# Reading a minibinder's interface with a PTS subunit IIB

The starting design is an 81-residue helical minibinder that rests its second and third helices against the PTS sugar transporter subunit IIB of Holdemania filiformis. All structures and binding effects here are computed by a model, not measured.

Target sequence: MLKIALVCRFGASTSIFAQRIAEAAGNRKMDVVVDAFPEDKLKSIYKQYDIVLFGPQIQYRLESILKEMPEDFTNYMNIEPQVFGMMDGETALNKALEKIEKA

Starting binder sequence: MSAVERYKALLRRLKARIARIRRRARRAPVSERTRNTVLDTADERDVILTAFIDDPNPSEENLRIVYFRVRRILRGLERRV

The two are predicted to dock like this:
């Protein structure tokens, strides 16, 4: 079972996008769980997930976020704002899998 | 004017509309939860619109989709403030 954490400043759109990623995984019959979190939960949850996806609202803070995270936090990526805006769960899932594969 | 440039102009008008929503939300007689939801949603849509506007080679179809999707969201925000 693959676990993806979607971290964004705002929960409502984030929850919908998480659902779109999960739907894309379901269509491929992949066993994937996608959970959404606010930024302030990142430290407490990141070890429970195979990858963290950052939503567009908080990407400008990424450098600051990484300075506060332990050194073992390495499996993360930004979601392109256009992918998020299109609610393109397929592209988000593909990019997440590529990142995990390269890790 | 190309369809791409027409849609980008429409997206720029949505950004102006977002600015007006933000000003109304700051002073509206609504709960702090509602105010923060409206402001956070408006900010999120603004980041997304900027990315589509700044894309040098956008899909015309994607510009059209994001335009109508964001417009609907903004109408929802306007009703709340």
């Amino acid at each position: 079972m693959l676990k993806i954490a979607l971290v964004c400043r705002f929960g409502a759109s984030t929850s919908i996008f998480a659902q779109r990623i999960a739907e894309a995984a379901g269509n491929r019959k992949m066993d994937v769980v996608v959970d959404a979190f606010p930024e302030d939960k990142l430290k407490s949850i990141y070890k429970q997930y195979d990858i963290v996806l950052f939503g567009p609202q908080i990407q400008y803070r990424l450098e600051s976020i990484l300075k506060e995270m332990p050194e073992d936090f390495t499996n993360y990526m930004n979601i392109e704002p256009q992918v998020f805006g299109m609610m393109d769960g397929e592209t988000a899932l593909n990019k997440a899998l590529e990142k995990i594969e390269k890790a | 004017m190309s369809a791409v440039e027409r849609y980008k102009a429409l997206l720029r008008r949505l950004k102006a509309r977002i600015a007006r929503i933000r000003r109304r939300a700051r002073r509206a007689p609504v709960s702090e939860r509602t105010r923060n939801t409206v402001l956070d949603t408006a900010d999120e849509r603004d980041v997304i619109l900027t990315a589509f506007i700044d894309d040098p080679n956008p899909s015309e179809e994607n510009l059209r989709i994001v335009y109508f999707r964001v417009r609907r969201i903004l109408r929802g925000l306007e009703r709340r403030v």

Along the binder's helix 2, D40 and E44 meet the target's R9–S13 loop and Q57, while V47, I48, A51 and F52 cover the target's P56 and its P81–M86 helix. The binder's loop residue D55 reaches target Q82, and its helix 3 brings N62, I65 and R69 to the patch around target M86.

Each change is made to the binder and judged against the working design, meaning the best one so far.

## Design 1: E44R and R69Y

E44 hydrogen-bonds to the target's S13 and lies against its Q57 and F84. R69 bonds to the target backbone at G85 and M86. Do E44R and R69Y bring a predicted gain, a loss or no change?

Result: A large predicted loss. The binder has no reliable placement, and either change could be responsible.

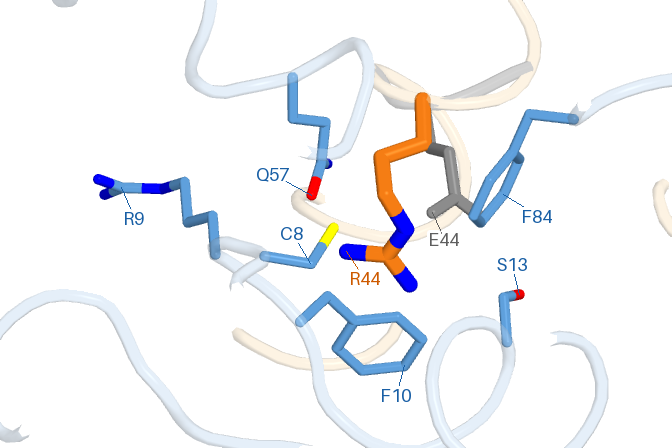
E44R overlaid on the earlier pose near target R9, F10, S13, Q57 and F84, with the old side chain gray, the new one orange and target residues blue. Throughout, dashed lines are the polar contacts of just the one model drawn; the description keeps to bonds found in a majority of the models.

## Design 2: A51M

A51 sits against the target's P81. Is it true that A51M would leave predicted binding unaffected?

Result: No, predicted binding drops sharply, and the model cannot settle on a pose. The helix probably passes too close to the proline to fit a long side chain.

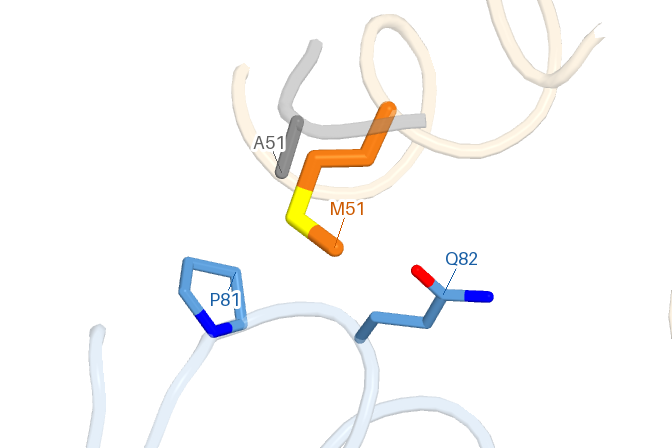
A51M beside target P81 and Q82.

## Design 3: F52V and D55H

F52 rests on the target's Q82 and M86, and D55 hydrogen-bonds to that same Q82. Is modelled complex formation favored or disfavored by F52V with D55H?

Result: Strongly disfavored in the model, with no dependable arrangement. Both changes disturb the surroundings of target Q82, so their effects cannot be separated.

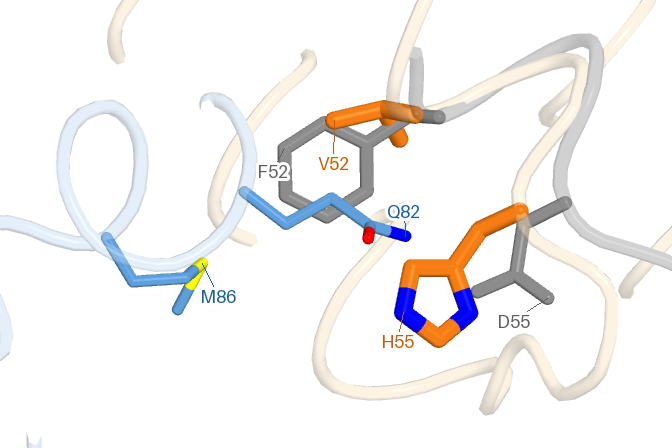
F52V and D55H overlaid on the earlier pose, with target Q82 and M86.

## Design 4: D43R and I48M

D43 only grazes the target's Q57, while I48 lies on its F84 and G85. Would you expect D43R and I48M to loosen the binder's hold?

Result: Yes, the predicted hold is far looser and the pose uncertain. Arginine might repel target R9, or methionine might fit the hydrophobic patch poorly.

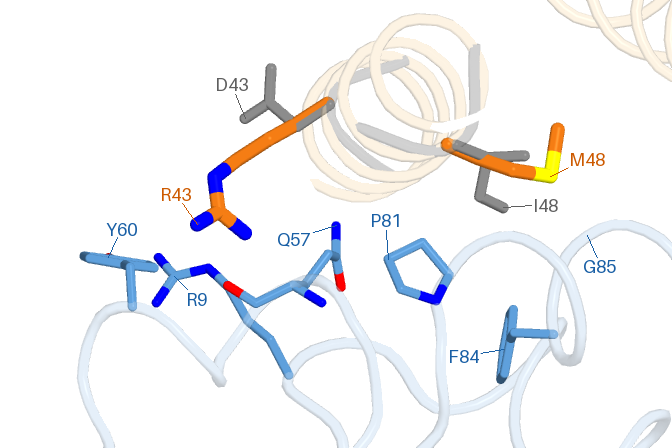
I48M and D43R overlaid on the earlier pose, with target R9, Q57, F84 and G85.

## Design 5: D55F

D55, in the loop after helix 2, hydrogen-bonds to the target's Q82. Does D55F tend to improve or spoil predicted binding?

Result: It badly spoils predicted binding, leaving no convincing complex. A bulky, oily ring may suit this polar spot poorly or unsettle the loop.

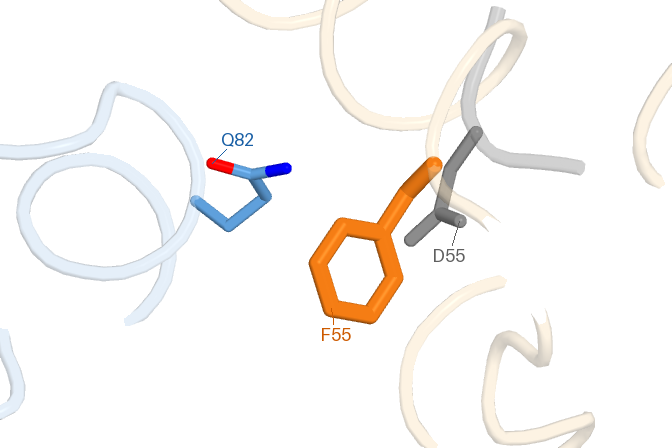
D55F beside target Q82.

## Design 6: F52Y

F52 covers the target's Q82 and M86, and tyrosine adds a hydroxyl to its ring. Is F52Y a gain, a loss or no change?

Result: A plain predicted loss, without a trustworthy pose. The hydroxyl may lack room or a bonding partner near target M86.

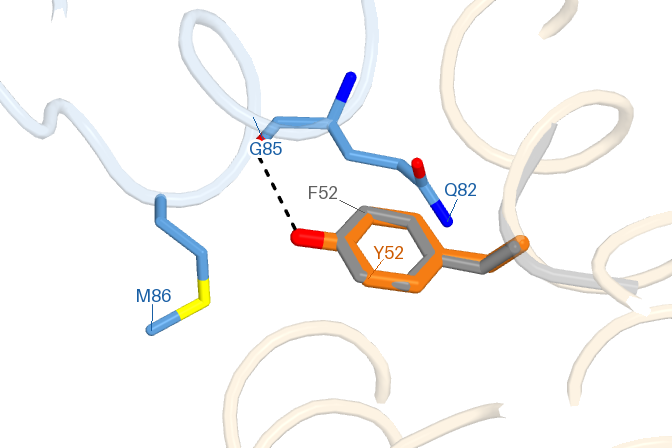
F52Y with target Q82, G85 and M86.

## Design 7: A51L and D55E

A51 touches the target's P81, and D55 bonds to its Q82. Is it true that lengthening both, with A51L and D55E, would leave binding unaffected?

Result: No, predicted binding falls steeply, and no clear docking emerges. Crowding at 51 would agree with A51M, though D55E may also contribute.

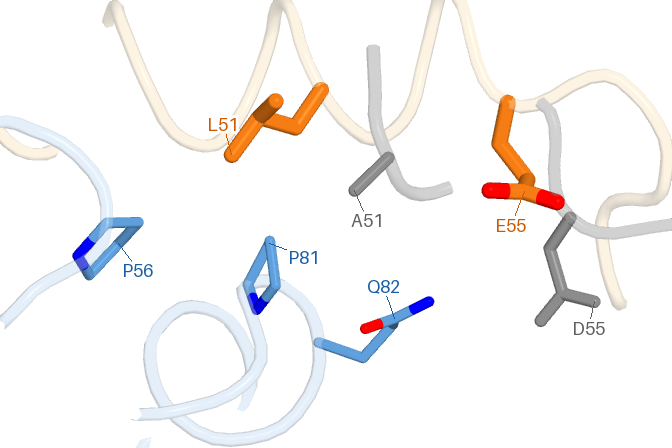
A51L and D55E with target P56, P81 and Q82.

## Design 8: A51E

A51E puts a charge where alanine meets the target's P81. Is complex formation favored or disfavored?

Result: Disfavored in the model. The binder adopts a different pose, in which E51 touches target G11 and hydrogen-bonds to target A12, S13 and Q57. The move suggests that glutamate does not fit the original spot, and the new bonds do not compensate.

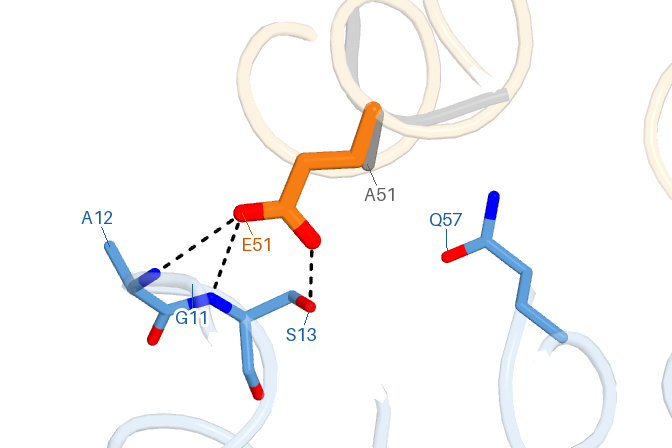
A51E with target G11, A12, S13 and Q57, the old binder overlaid on the new pose.

## Design 9: E44Q

E44 bonds to the target's S13 and lies against its Q57 and F84. Glutamine has a similar shape but no charge. Would you expect E44Q to loosen the hold?

Result: No, the predicted hold tightens greatly, and E44Q enters the working design. Q44 keeps those contacts, adds a bond to the target's S13 backbone and reaches its P56. Binder D40 gives up its salt bridge with target R9 and gains bonds to target F10 and S13. The likely benefit is removing a charge that is costly to bury beside a phenyl ring.

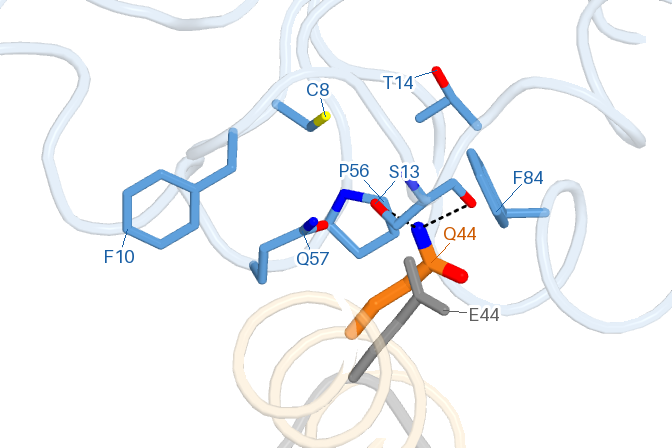
E44Q among target S13, T14, P56, Q57 and F84.

## Design 10: D40E and F52L

D40 now lies against the target's R9 and F10 and bonds to its F10 backbone, S13 and Q57. F52 covers target Q82 and M86. Do D40E and F52L improve or spoil binding?

Result: They severely spoil predicted binding, and the binder's position becomes uncertain. Glutamate may overreach the loop, or leucine may cover too little surface; the pair cannot tell us which.

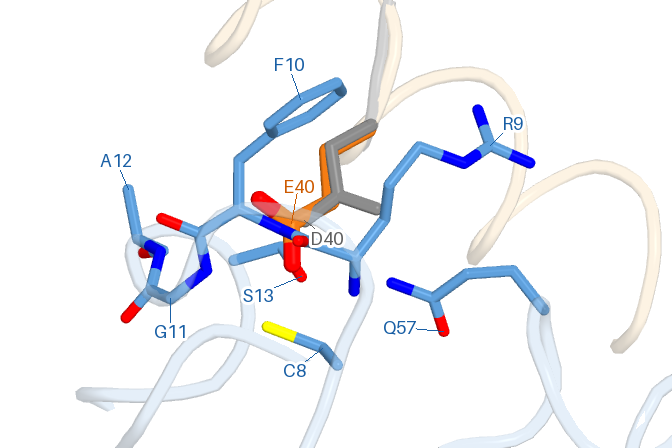
D40E overlaid on the earlier pose, with the target's C8–S13 stretch and Q57.

## Design 11: N36I and Q44Y

N36 touches the target's F10. Q44 bonds to target S13 and contacts P56, Q57 and F84. Do N36I and Q44Y give a gain, a loss or no change?

Result: Essentially no predicted change, and neither is kept. I36 stays on target F10, while Y44 loses the S13 bonds but adds contact with target T14. Binder D55 also lets go of target Q82. Those hydrogen bonds appear dispensable, although the two changes could offset each other.

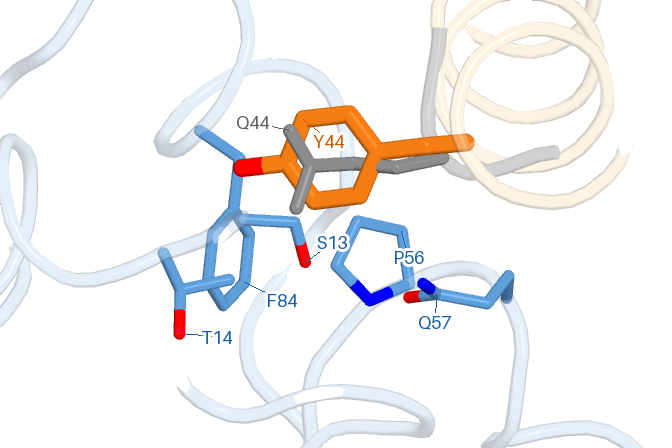
Q44Y among target S13, T14, P56, Q57 and F84.

## Design 12: R45W

R45 only brushes the target's F84 and M87. Is it true that R45W would leave binding unaffected?

Result: No, predicted binding rises, and R45W joins the working design. W45 lies against target G85 and M87, and binder D40 shifts its backbone bonding from target F10 to A12 and S13. A broad ring probably covers the glycine and methionine better than a flexible, charged chain does.

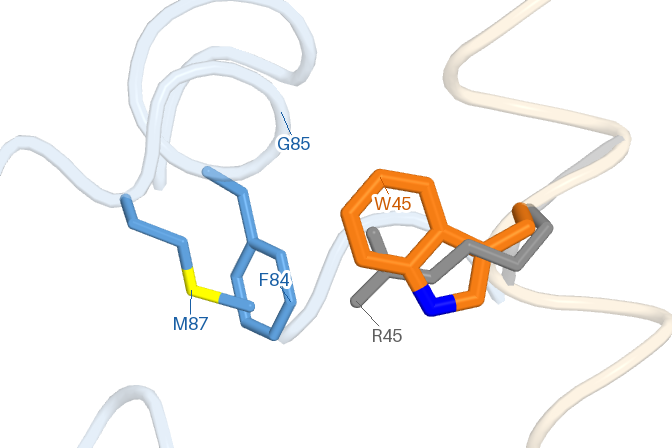
R45W with target F84, G85 and M87.

## Design 13: N36L and I48V

N36 touches the target's F10, and I48 now contacts its P56, P81, F84 and G85. Is complex formation favored or disfavored by N36L with I48V?

Result: Favored in the model, and both are carried forward. L36 rests on target F10, V48 keeps only target P56 and F84, and binder D40 gains bonds to the target's F10 and G11 backbone. Leucine may suit the ring, or valine may let the helix settle better, but neither is tested alone.

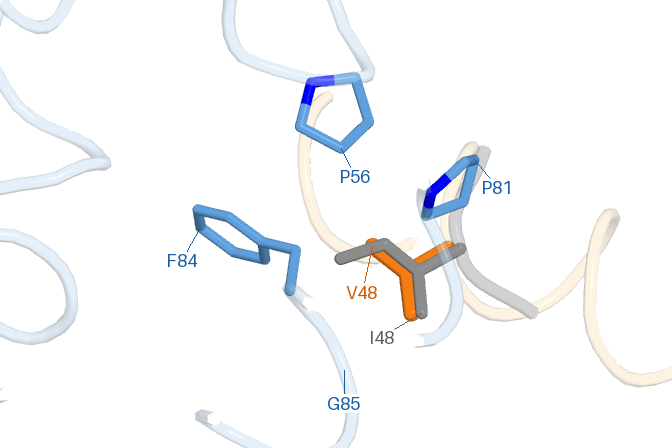
I48V with target P56, P81, F84 and G85.

## Design 14: R69L

R69 bonds to the target's G85 backbone and lies on its M87, close to the like charge of target R20. Would you expect R69L to loosen the hold?

Result: Yes, the predicted hold loosens greatly, and no firm pose remains. Arginine's reach and backbone bond seem to outweigh any repulsion, which would also fit the earlier pair containing R69Y.

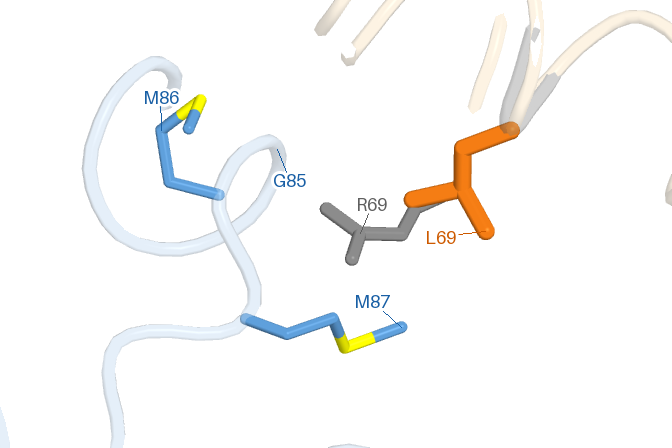
R69L overlaid on the earlier pose, with target G85, M86 and M87.

## Design 15: D43E and N62D

D43 hardly reaches the target's Q57, and N62 touches its M86. Do D43E and N62D improve or spoil binding?

Result: They seem to do neither in the model, and are not kept. E43 forms a salt bridge with target R9 and a hydrogen bond to target Q57, while D62 stays on M86. Such polar contacts may barely repay the water they displace.

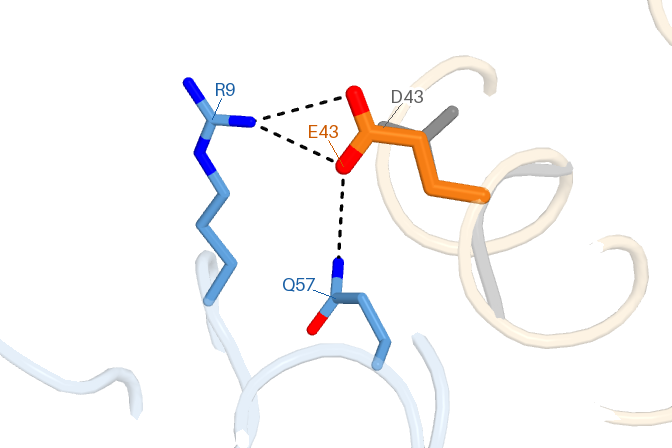
D43E with target R9 and Q57.

## Design 16: Q44V and N57D

Q44 bonds to the target's S13 and Q57 and lies on its F84. The binder's N57 has no lasting target contact. Are Q44V and N57D a gain, a loss or no change?

Result: No appreciable predicted change, so the working design stands. V44 touches target Q57 and F84 without hydrogen bonds, and binder D57 stays clear of the target. With glutamine, tyrosine and valine all tolerated at 44, lack of charge appears to matter more than a particular bond.

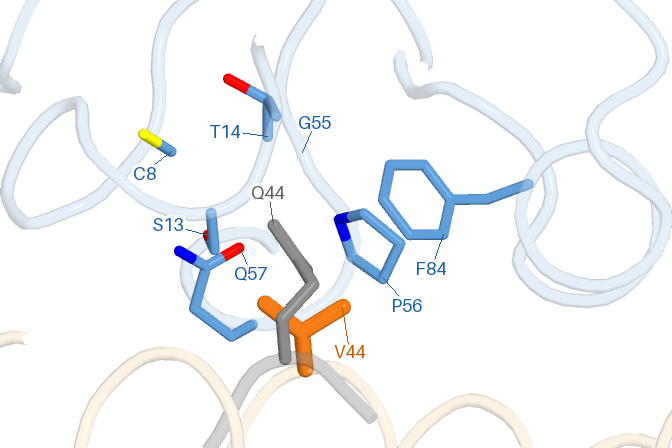
Q44V with target S13, P56, Q57 and F84.

## Design 17: N62D

N62 lies against the target's M86. Is it true that N62D alone would leave binding unaffected?

Result: Yes, predicted binding is essentially unaffected, and the change is not kept. D62 makes the same contact, which suggests that D43E also had little effect in the earlier pair.

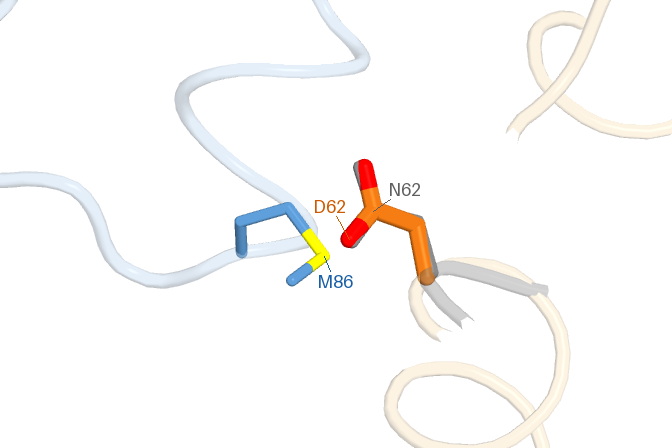
N62D beside target M86.

## What this target wants from a binder

The best design overall is design 13, carrying N36L, E44Q, R45W and I48V. It is predicted to bind far better than the start, with a confidently modelled interface.

Final binder sequence: MSAVERYKALLRRLKARIARIRRRARRAPVSERTRLTVLDTADQWDVVLTAFIDDPNPSEENLRIVYFRVRRILRGLERRV

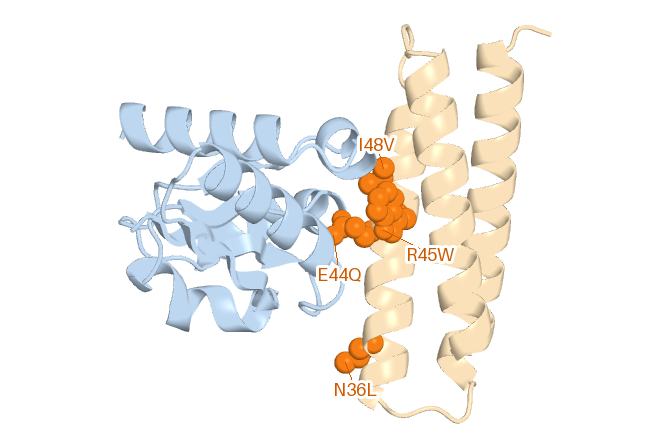
The final complex, with the target pale blue, the binder pale orange and side chains that differ from the start as orange spheres.

The predictions favor a polar anchor beside a largely nonpolar face. Binder D40 supplies the anchor, bonding to the target's F10–S13 backbone and Q57, with L36 resting on target F10. Position 44 does best uncharged, and glutamine there gives the largest predicted gain.

Further along, the predictions favor tryptophan at 45 over target F84, G85 and M87, and compact hydrophobic residues at 47 and 48 against target P56. They favor keeping a small alanine at 51 against target P81, phenylalanine at 52 on target Q82 and M86, and arginine at 69 reaching the target's G85 backbone.

The predictions argue against larger residues at 51, a hydroxyl on the ring at 52, a bulky ring at 55 and leucine at 69. An added salt bridge from position 43, or a charge at 62, brings no evident computed benefit.